# Tuning a minibinder against a PI3K regulatory subunit-like protein

The starting design is a 79-residue minibinder that sets a helix, a loop and two strands against a phosphatidylinositol 3-kinase regulatory subunit alpha-like protein from Percomorphaceae.

Target sequence: MSSEGFQYRALYDYKKEREEDIDLHVGDMLLVSKGALLALGCSNGAEERPSEIGWLPGFNETTQEKGDFPGTYVEFVGRKRMSPPTPKPRPARPPSAASARTDSESEGE

Starting binder: QRRVSVKKTIPKRLLKRSGWRPLHVVVELKDGTKVFVRLSRENGKYVVTVVDSSGKVLAEVEEFRSDDKEVRIDEITLQ

Predicted starting complex, target first:
Amino acid sequence: MSSEGFQYRALYDYKKEREEDIDLHVGDMLLVSKGALLALGCSNGAEERPSEIGWLPGFNETTQEKGDFPGTYVEFVGRKRMSPPTPKPRPARPPSAASARTDSESEGE
Amino acid sequence: QRRVSVKKTIPKRLLKRSGWRPLHVVVELKDGTKVFVRLSRENGKYVVTVVDSSGKVLAEVEEFRSDDKEVRIDEITLQ
């Protein structure tokens, strides 16, 4: 089962103030899980008003960094599914059907 | 310097929800200019400062009110 997430776009640069923060650069895309907002005590619909949520924990998809950022510096973009990769037996792989290098063993004698 | 009248209300519960770490708030002026404000609580007192986007303190706001539920900023002094 996947969990729901909320996506935001940075409107302003932010320089981290603490080790647990992340930097923001204008245009960065942020992802915040529904569970994180529930842990903050946010009610349904609060995700659409990040300026009314002080600090948000999330993932900066643009920089690939996880941490805290100020909610008033971002705008709500939309909802996104946040499923971990489902363990798949295996993606379809090219057959390894003894496809050795071409004639690298052309050992005639 | 110029003094700009604004009306921005920040619920104190947001600061408490954030573990009392300072809040960064954006205030839009009438001319569309954005001002960054930092709200903190120091020694039982609320402190309001004007900052740049990186959090550097530019000035302290003197004209604000604080009751049991919220901090209300009525005026900001700009450089």

The binder's helix rests on target L40, E52 and W55, its following loop reaches target D21 and D68, and its strands cover target Y12, Y14 and Y73. All structures and outcomes here are model predictions, untested by experiment.

Each candidate is compared with the baseline, the best design so far. Residues belong to the binder unless marked as the target's.

## P22S + H24R

Loop residue P22 makes a backbone hydrogen bond to target W55. Strand residue H24 nestles among target Y14, W55, P70 and Y73, hydrogen-bonding to target E17 and T72. What do serine and arginine do here?

Result: Computed binding goes down. S22 keeps the backbone bond and R24 forms a salt bridge with target E17, but most of histidine's packing disappears, as does R38's salt bridge. A compact ring may fit better.

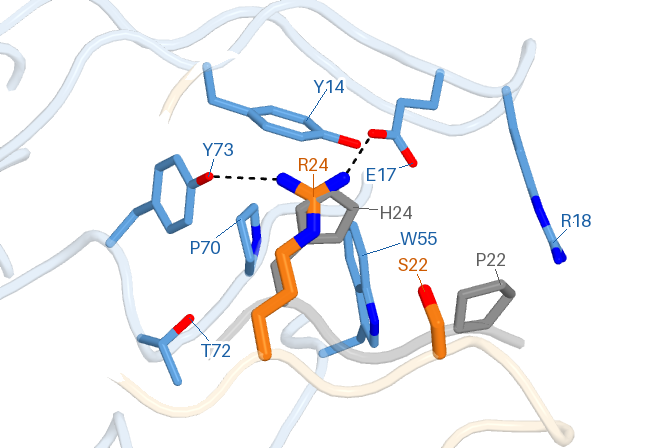
P22S + H24R near target Y14, E17, W55 and Y73, with old side chains gray, new ones orange and target residues blue. Here and below, any dashes link polar atoms that lie close in one sampled model; some don't hold up in repeat predictions, and the text doesn't count them.

## R21Q + V26I

R21, in the loop, lies against target W55 and R18 and forms salt bridges with target D21 and D68. Strand residue V26 touches target Y12, T72 and Y73. How do a neutral glutamine and a larger isoleucine fare?

Result: The pair is predicted to weaken binding greatly, and no reliable pose emerges. Losing the charge that complements two aspartates is a plausible cause.

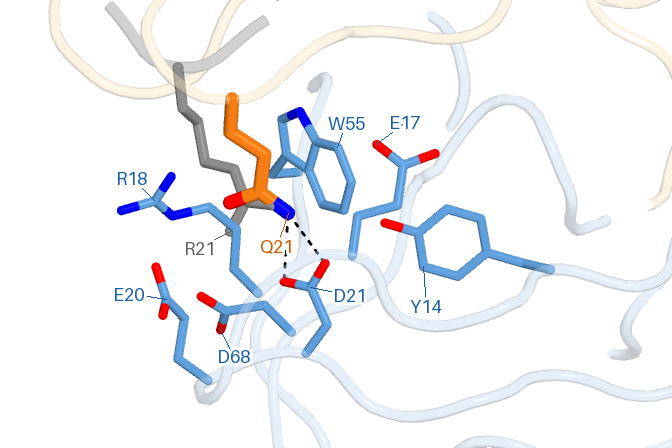
R21Q near target D21, W55 and D68.

## R17L + H24F + V26H

Helix residue R17 hydrogen-bonds to the backbone of target L40, while H24 and V26 meet the target's tyrosines. What follows from changing all three?

Result: Computed binding falls sharply, leaving the placement uncertain. Leucine and phenylalanine lack hydrogen-bonding side chains, which may contribute.

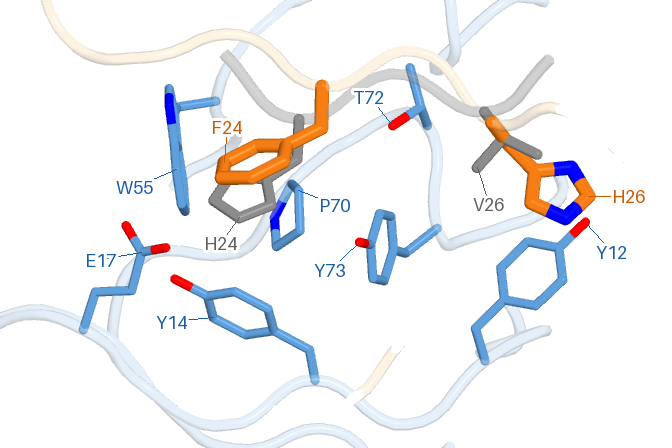
H24F + V26H overlaid on the baseline pose, near target Y12, E17 and Y73.

## V25I + R38F

On the strands, V25 grazes target T72 and R38 pairs with target E17. Does more hydrophobic surface help?

Result: The candidate is inferior by the score. I25 finds no steady partner, F38 only brushes target Y73, and H24 loses its hydrogen bond to target E17. R21 now pairs with that glutamate, apparently without compensating.

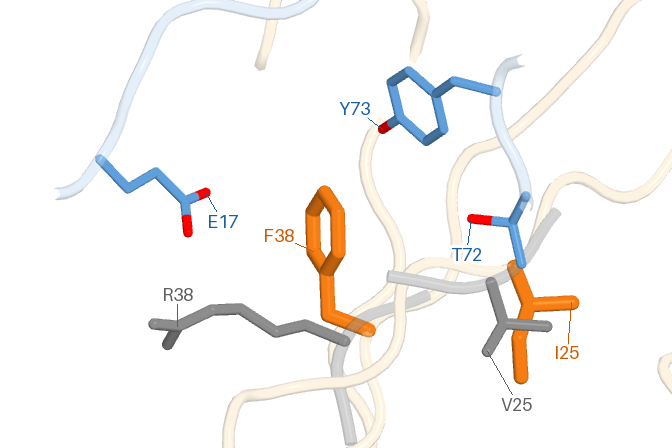
V25I + R38F near target E17, T72 and Y73.

## R21Q + D52G

R21 bridges to the target's aspartates, while loop residue D52 has no steady contact. What happens when both lose their charge?

Result: Computed binding goes down and the pose shifts. Q21 still lies against target W55 but makes no salt bridges, suggesting that charge helps position the binder.

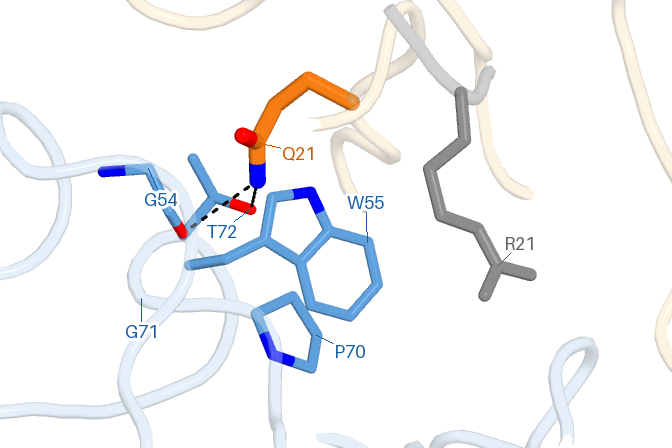
R21Q near target G54, W55 and T72, with the old binder overlaid on the new pose.

## L14K + R17L + R21T

On the helix, L14 leans on target E52 and R17 on target L40, with R21 beside target W55. Can the positive charge be redistributed?

Result: This candidate is far inferior by the score and has no dependable pose. Threonine lacks arginine's reach and charge, though either helix substitution could also matter.

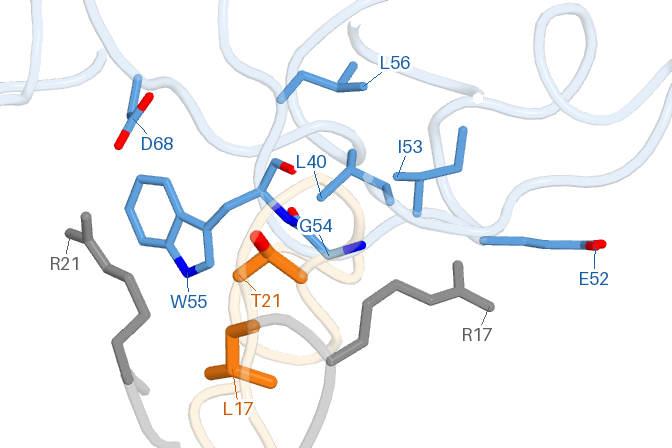
R17L + R21T overlaid on the baseline pose, near target L40, W55 and D68.

## K34P + S53K

Strand residue K34 rests on target Y12, and loop residue S53 skims target D13, Y14, K15 and Y73. What comes of proline and lysine?

Result: Computed binding goes up greatly, making this the baseline. P34 still meets target Y12, and K53 just reaches target D13. Charge attraction may help, but these contacts do not explain so large a gain.

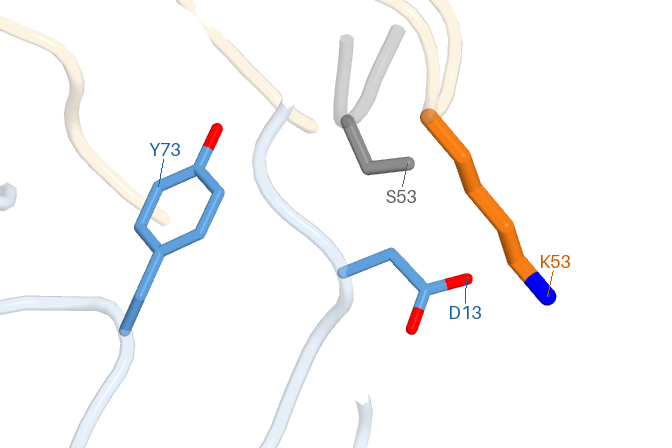
S53K near target D13 and Y73.

## R21Y + V26Y + E28Q

R21 pairs with target D21, V26 sits against target Y12, T72 and Y73, and strand residue E28 grazes target Y12. Do added rings suit this aromatic surface?

Result: The set is predicted to weaken binding severely, with no trustworthy pose. Tyrosine cannot replace the salt bridge at 21 and may crowd position 26.

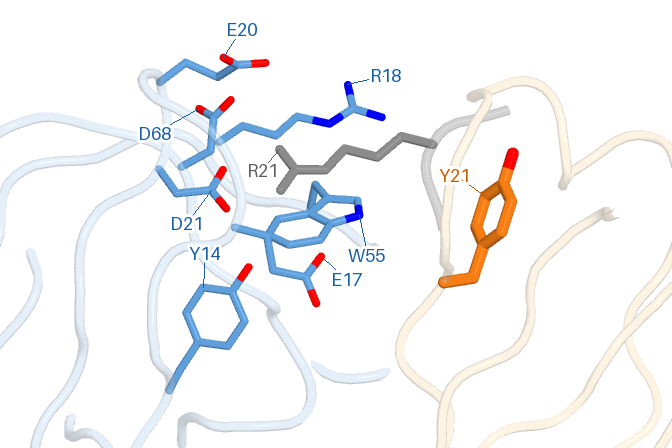
R21Y overlaid on the baseline pose, near target R18, D21 and W55.

## P22L + L23K + S54T

P22 bonds through its backbone to target W55, neighboring L23 brushes target G54 and W55, and loop residue S54 grazes target K15. How freely can these positions vary?

Result: Computed binding drops steeply, and the pose is unresolved. Replacing a rigid proline and a hydrophobic leucine might unsettle the segment carrying R21 and H24.

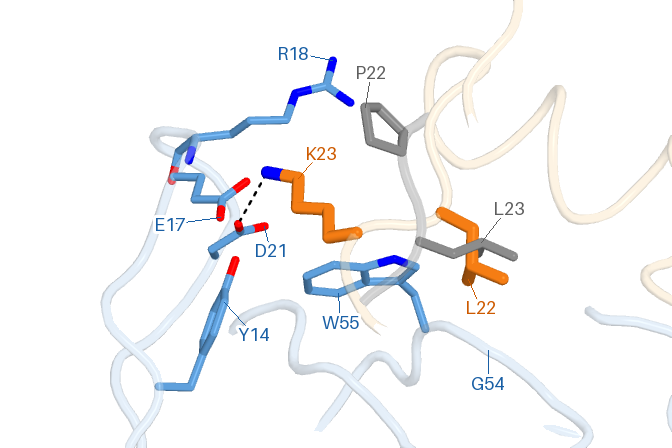
P22L + L23K near target G54 and W55.

## L14N + R21Y + P22I

L14 now lightly touches target E52 and I53, while R21 and P22 both engage target W55. What does this combination do?

Result: It is far inferior by the score, without a convincing pose. The missing arginine is again a suspect, although three simultaneous substitutions obscure the cause.

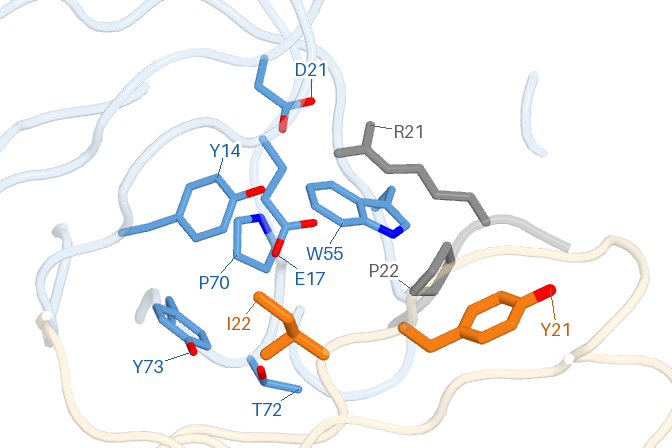
R21Y + P22I overlaid on the baseline pose, near target D21 and W55.

## V25E + F36K + S54A

V25 skims target T72 and Y73, strand residue F36 lies on target Y12 and Y73, and S54 grazes target K15. How do two new charges and an alanine fare?

Result: Computed binding goes down heavily, and the binder cannot be placed reliably. Burying charges against the tyrosines may be costly.

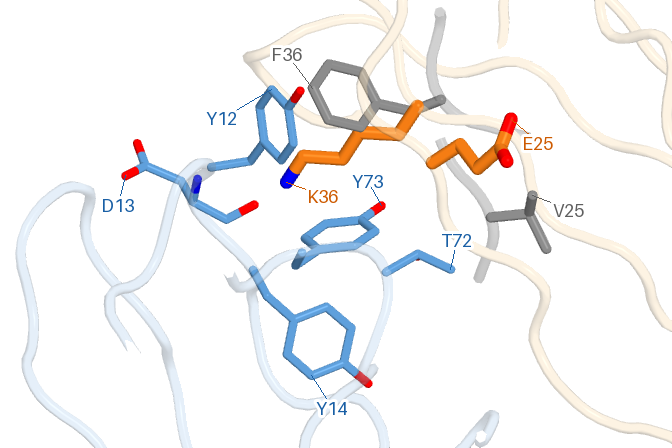
V25E + F36K overlaid on the baseline pose, near target Y12, T72 and Y73.

## F36M + R38W

F36 spans target Y12 and Y73, while R38 now only brushes target E17. What if the aromatic ring moves along the strand?

Result: The pair is predicted to weaken binding markedly. M36 retains only target Y73, and W38 hardly reaches target E17. H24 loses packing on target Y14 and E17 and its backbone bond to target T72, suggesting a disturbance of the central fit.

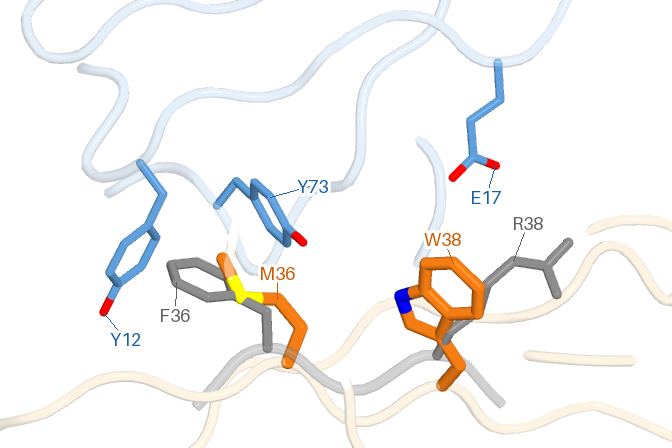
F36M + R38W near target Y12, E17 and Y73.

## G55N + K56N

Neither loop residue has a steady target contact. Can two asparagines make a difference?

Result: Computed binding goes up, and the candidate becomes the baseline. N55 hydrogen-bonds to the backbone of target K15 and touches target E17, while V26 gains a backbone bond to target T72. N56 makes no steady contact, so N55 is the likelier contributor, though it is not tested alone.

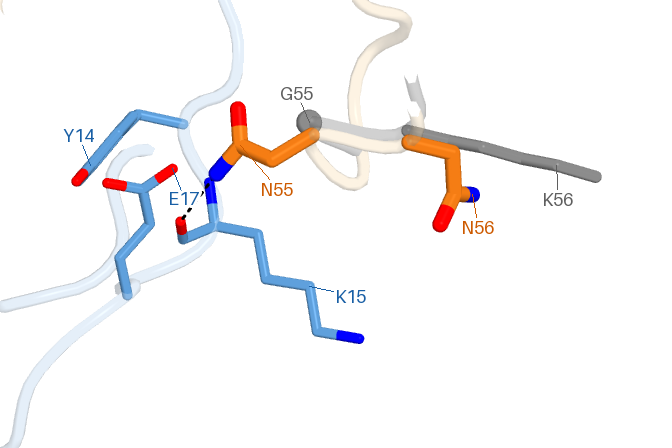
G55N + K56N near target Y14, K15 and E17.

## E28T + P34L + F36P

E28 now hydrogen-bonds to target Y12, P34 rests on the same ring, and F36 covers target Y12 and Y73. What does reshaping this patch do?

Result: The candidate is superior by the score, and all three substitutions carry forward. L34 holds target Y12 and V25 settles onto target T72. However, T28 loses contact, P36 only grazes target Y73, H24 leaves target P70 and V26 leaves target T72. The contacts do not explain the gain.

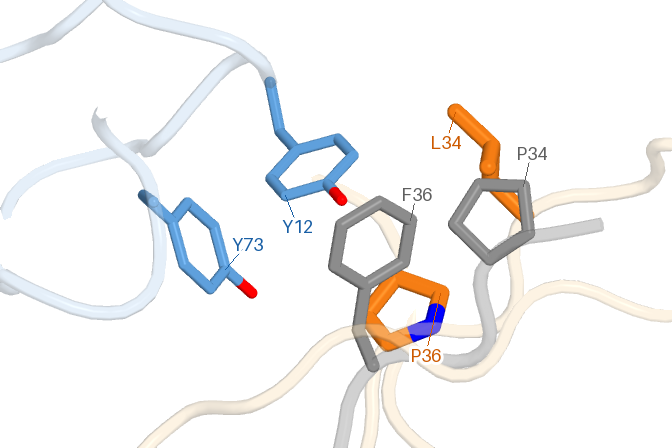
P34L + F36P near target Y12 and Y73.

## R13L + R17Y + V25R

On the helix, R13 grazes target E52 and R17 skims target L40, C42 and their neighbors. V25 sits on target T72. What happens when two arginines leave and one arrives?

Result: Computed binding plunges, with no credible pose. Arginine may be too large for position 25, or the helix may need its charges.

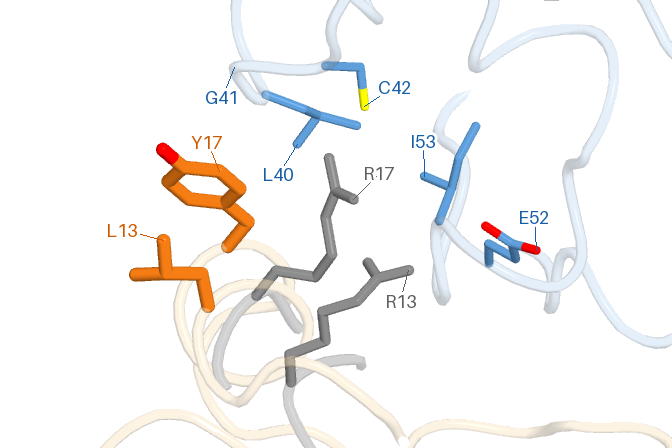
R13L + R17Y near target L40, C42 and E52.

## S18E + R21A

Helix residue S18 brushes target I53, G54 and W55. R21 lies on target W55 and now bridges target E17 and D21. How do glutamate and alanine compare?

Result: They are predicted to weaken binding greatly, leaving the pose in doubt. Removing a positive charge and adding a negative one probably clashes with this acidic patch.

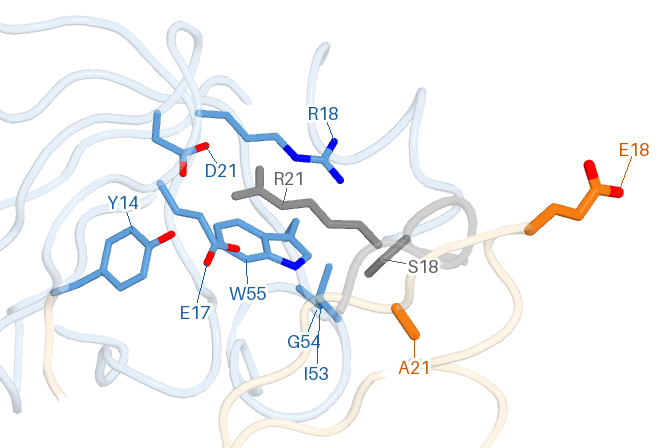
S18E + R21A overlaid on the baseline pose, near target E17, D21 and W55.

## L14A + N55R

L14 rests on target E52 and I53, and N55 bonds to the backbone of target K15. What does shrinking one and lengthening the other do?

Result: Computed binding goes down. A14 makes only glancing contacts, R55 finds no steady partner, and R21 loses target E17. New packing by P11 on target E52 and R17 on target L40 and C42 apparently falls short of compensating.

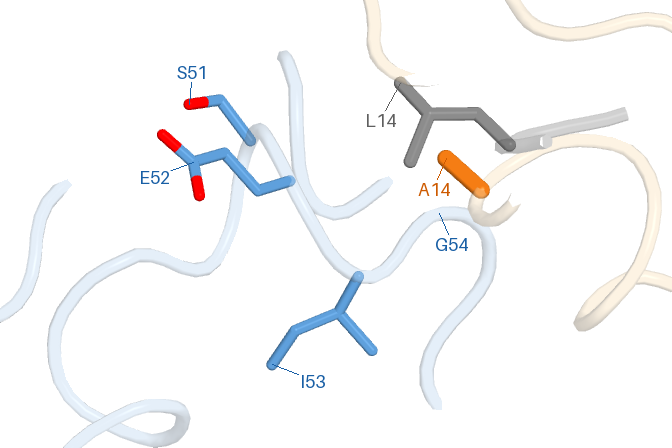
L14A near target E52, I53 and G54.

## The final design

The best design carries E28T + K34L + F36P + S53K + G55N + K56N. Its computed binding is far stronger than the start's, and its interface is predicted with confidence.

Final binder: QRRVSVKKTIPKRLLKRSGWRPLHVVVTLKDGTLVPVRLSRENGKYVVTVVDKSNNVLAEVEEFRSDDKEVRIDEITLQ

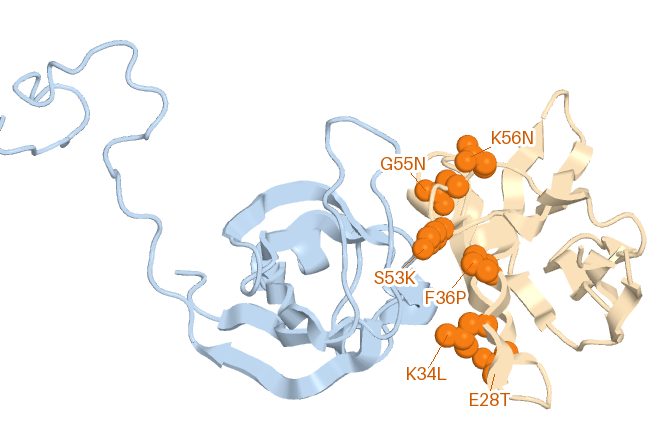
The final complex, with the target pale blue, the binder pale orange and side chains that differ from the start as orange spheres.

## What this target wants

The predictions favor a core of R21, P22 and H24. Arginine supplies a long, positive side chain that lies on target W55 and reaches target E17 and D21. Position 22 bonds to target W55 through its backbone, and histidine combines aromatic packing with hydrogen bonding.

Around that core, they favor leucine at 14 against target E52 and I53, compact valines at 25 and 26, and proline or leucine at 34 against target Y12. Arginine at 38 complements target E17, asparagine at 55 reaches the backbone of target K15, and lysine at 53 accompanies the largest gain. Position 36 need not be aromatic.

The predictions argue against replacing R21 or H24, putting bulk or charge at 25 and 26, and placing aromatics at 38. Because every candidate combines substitutions, these preferences remain inferences, best supported for R21.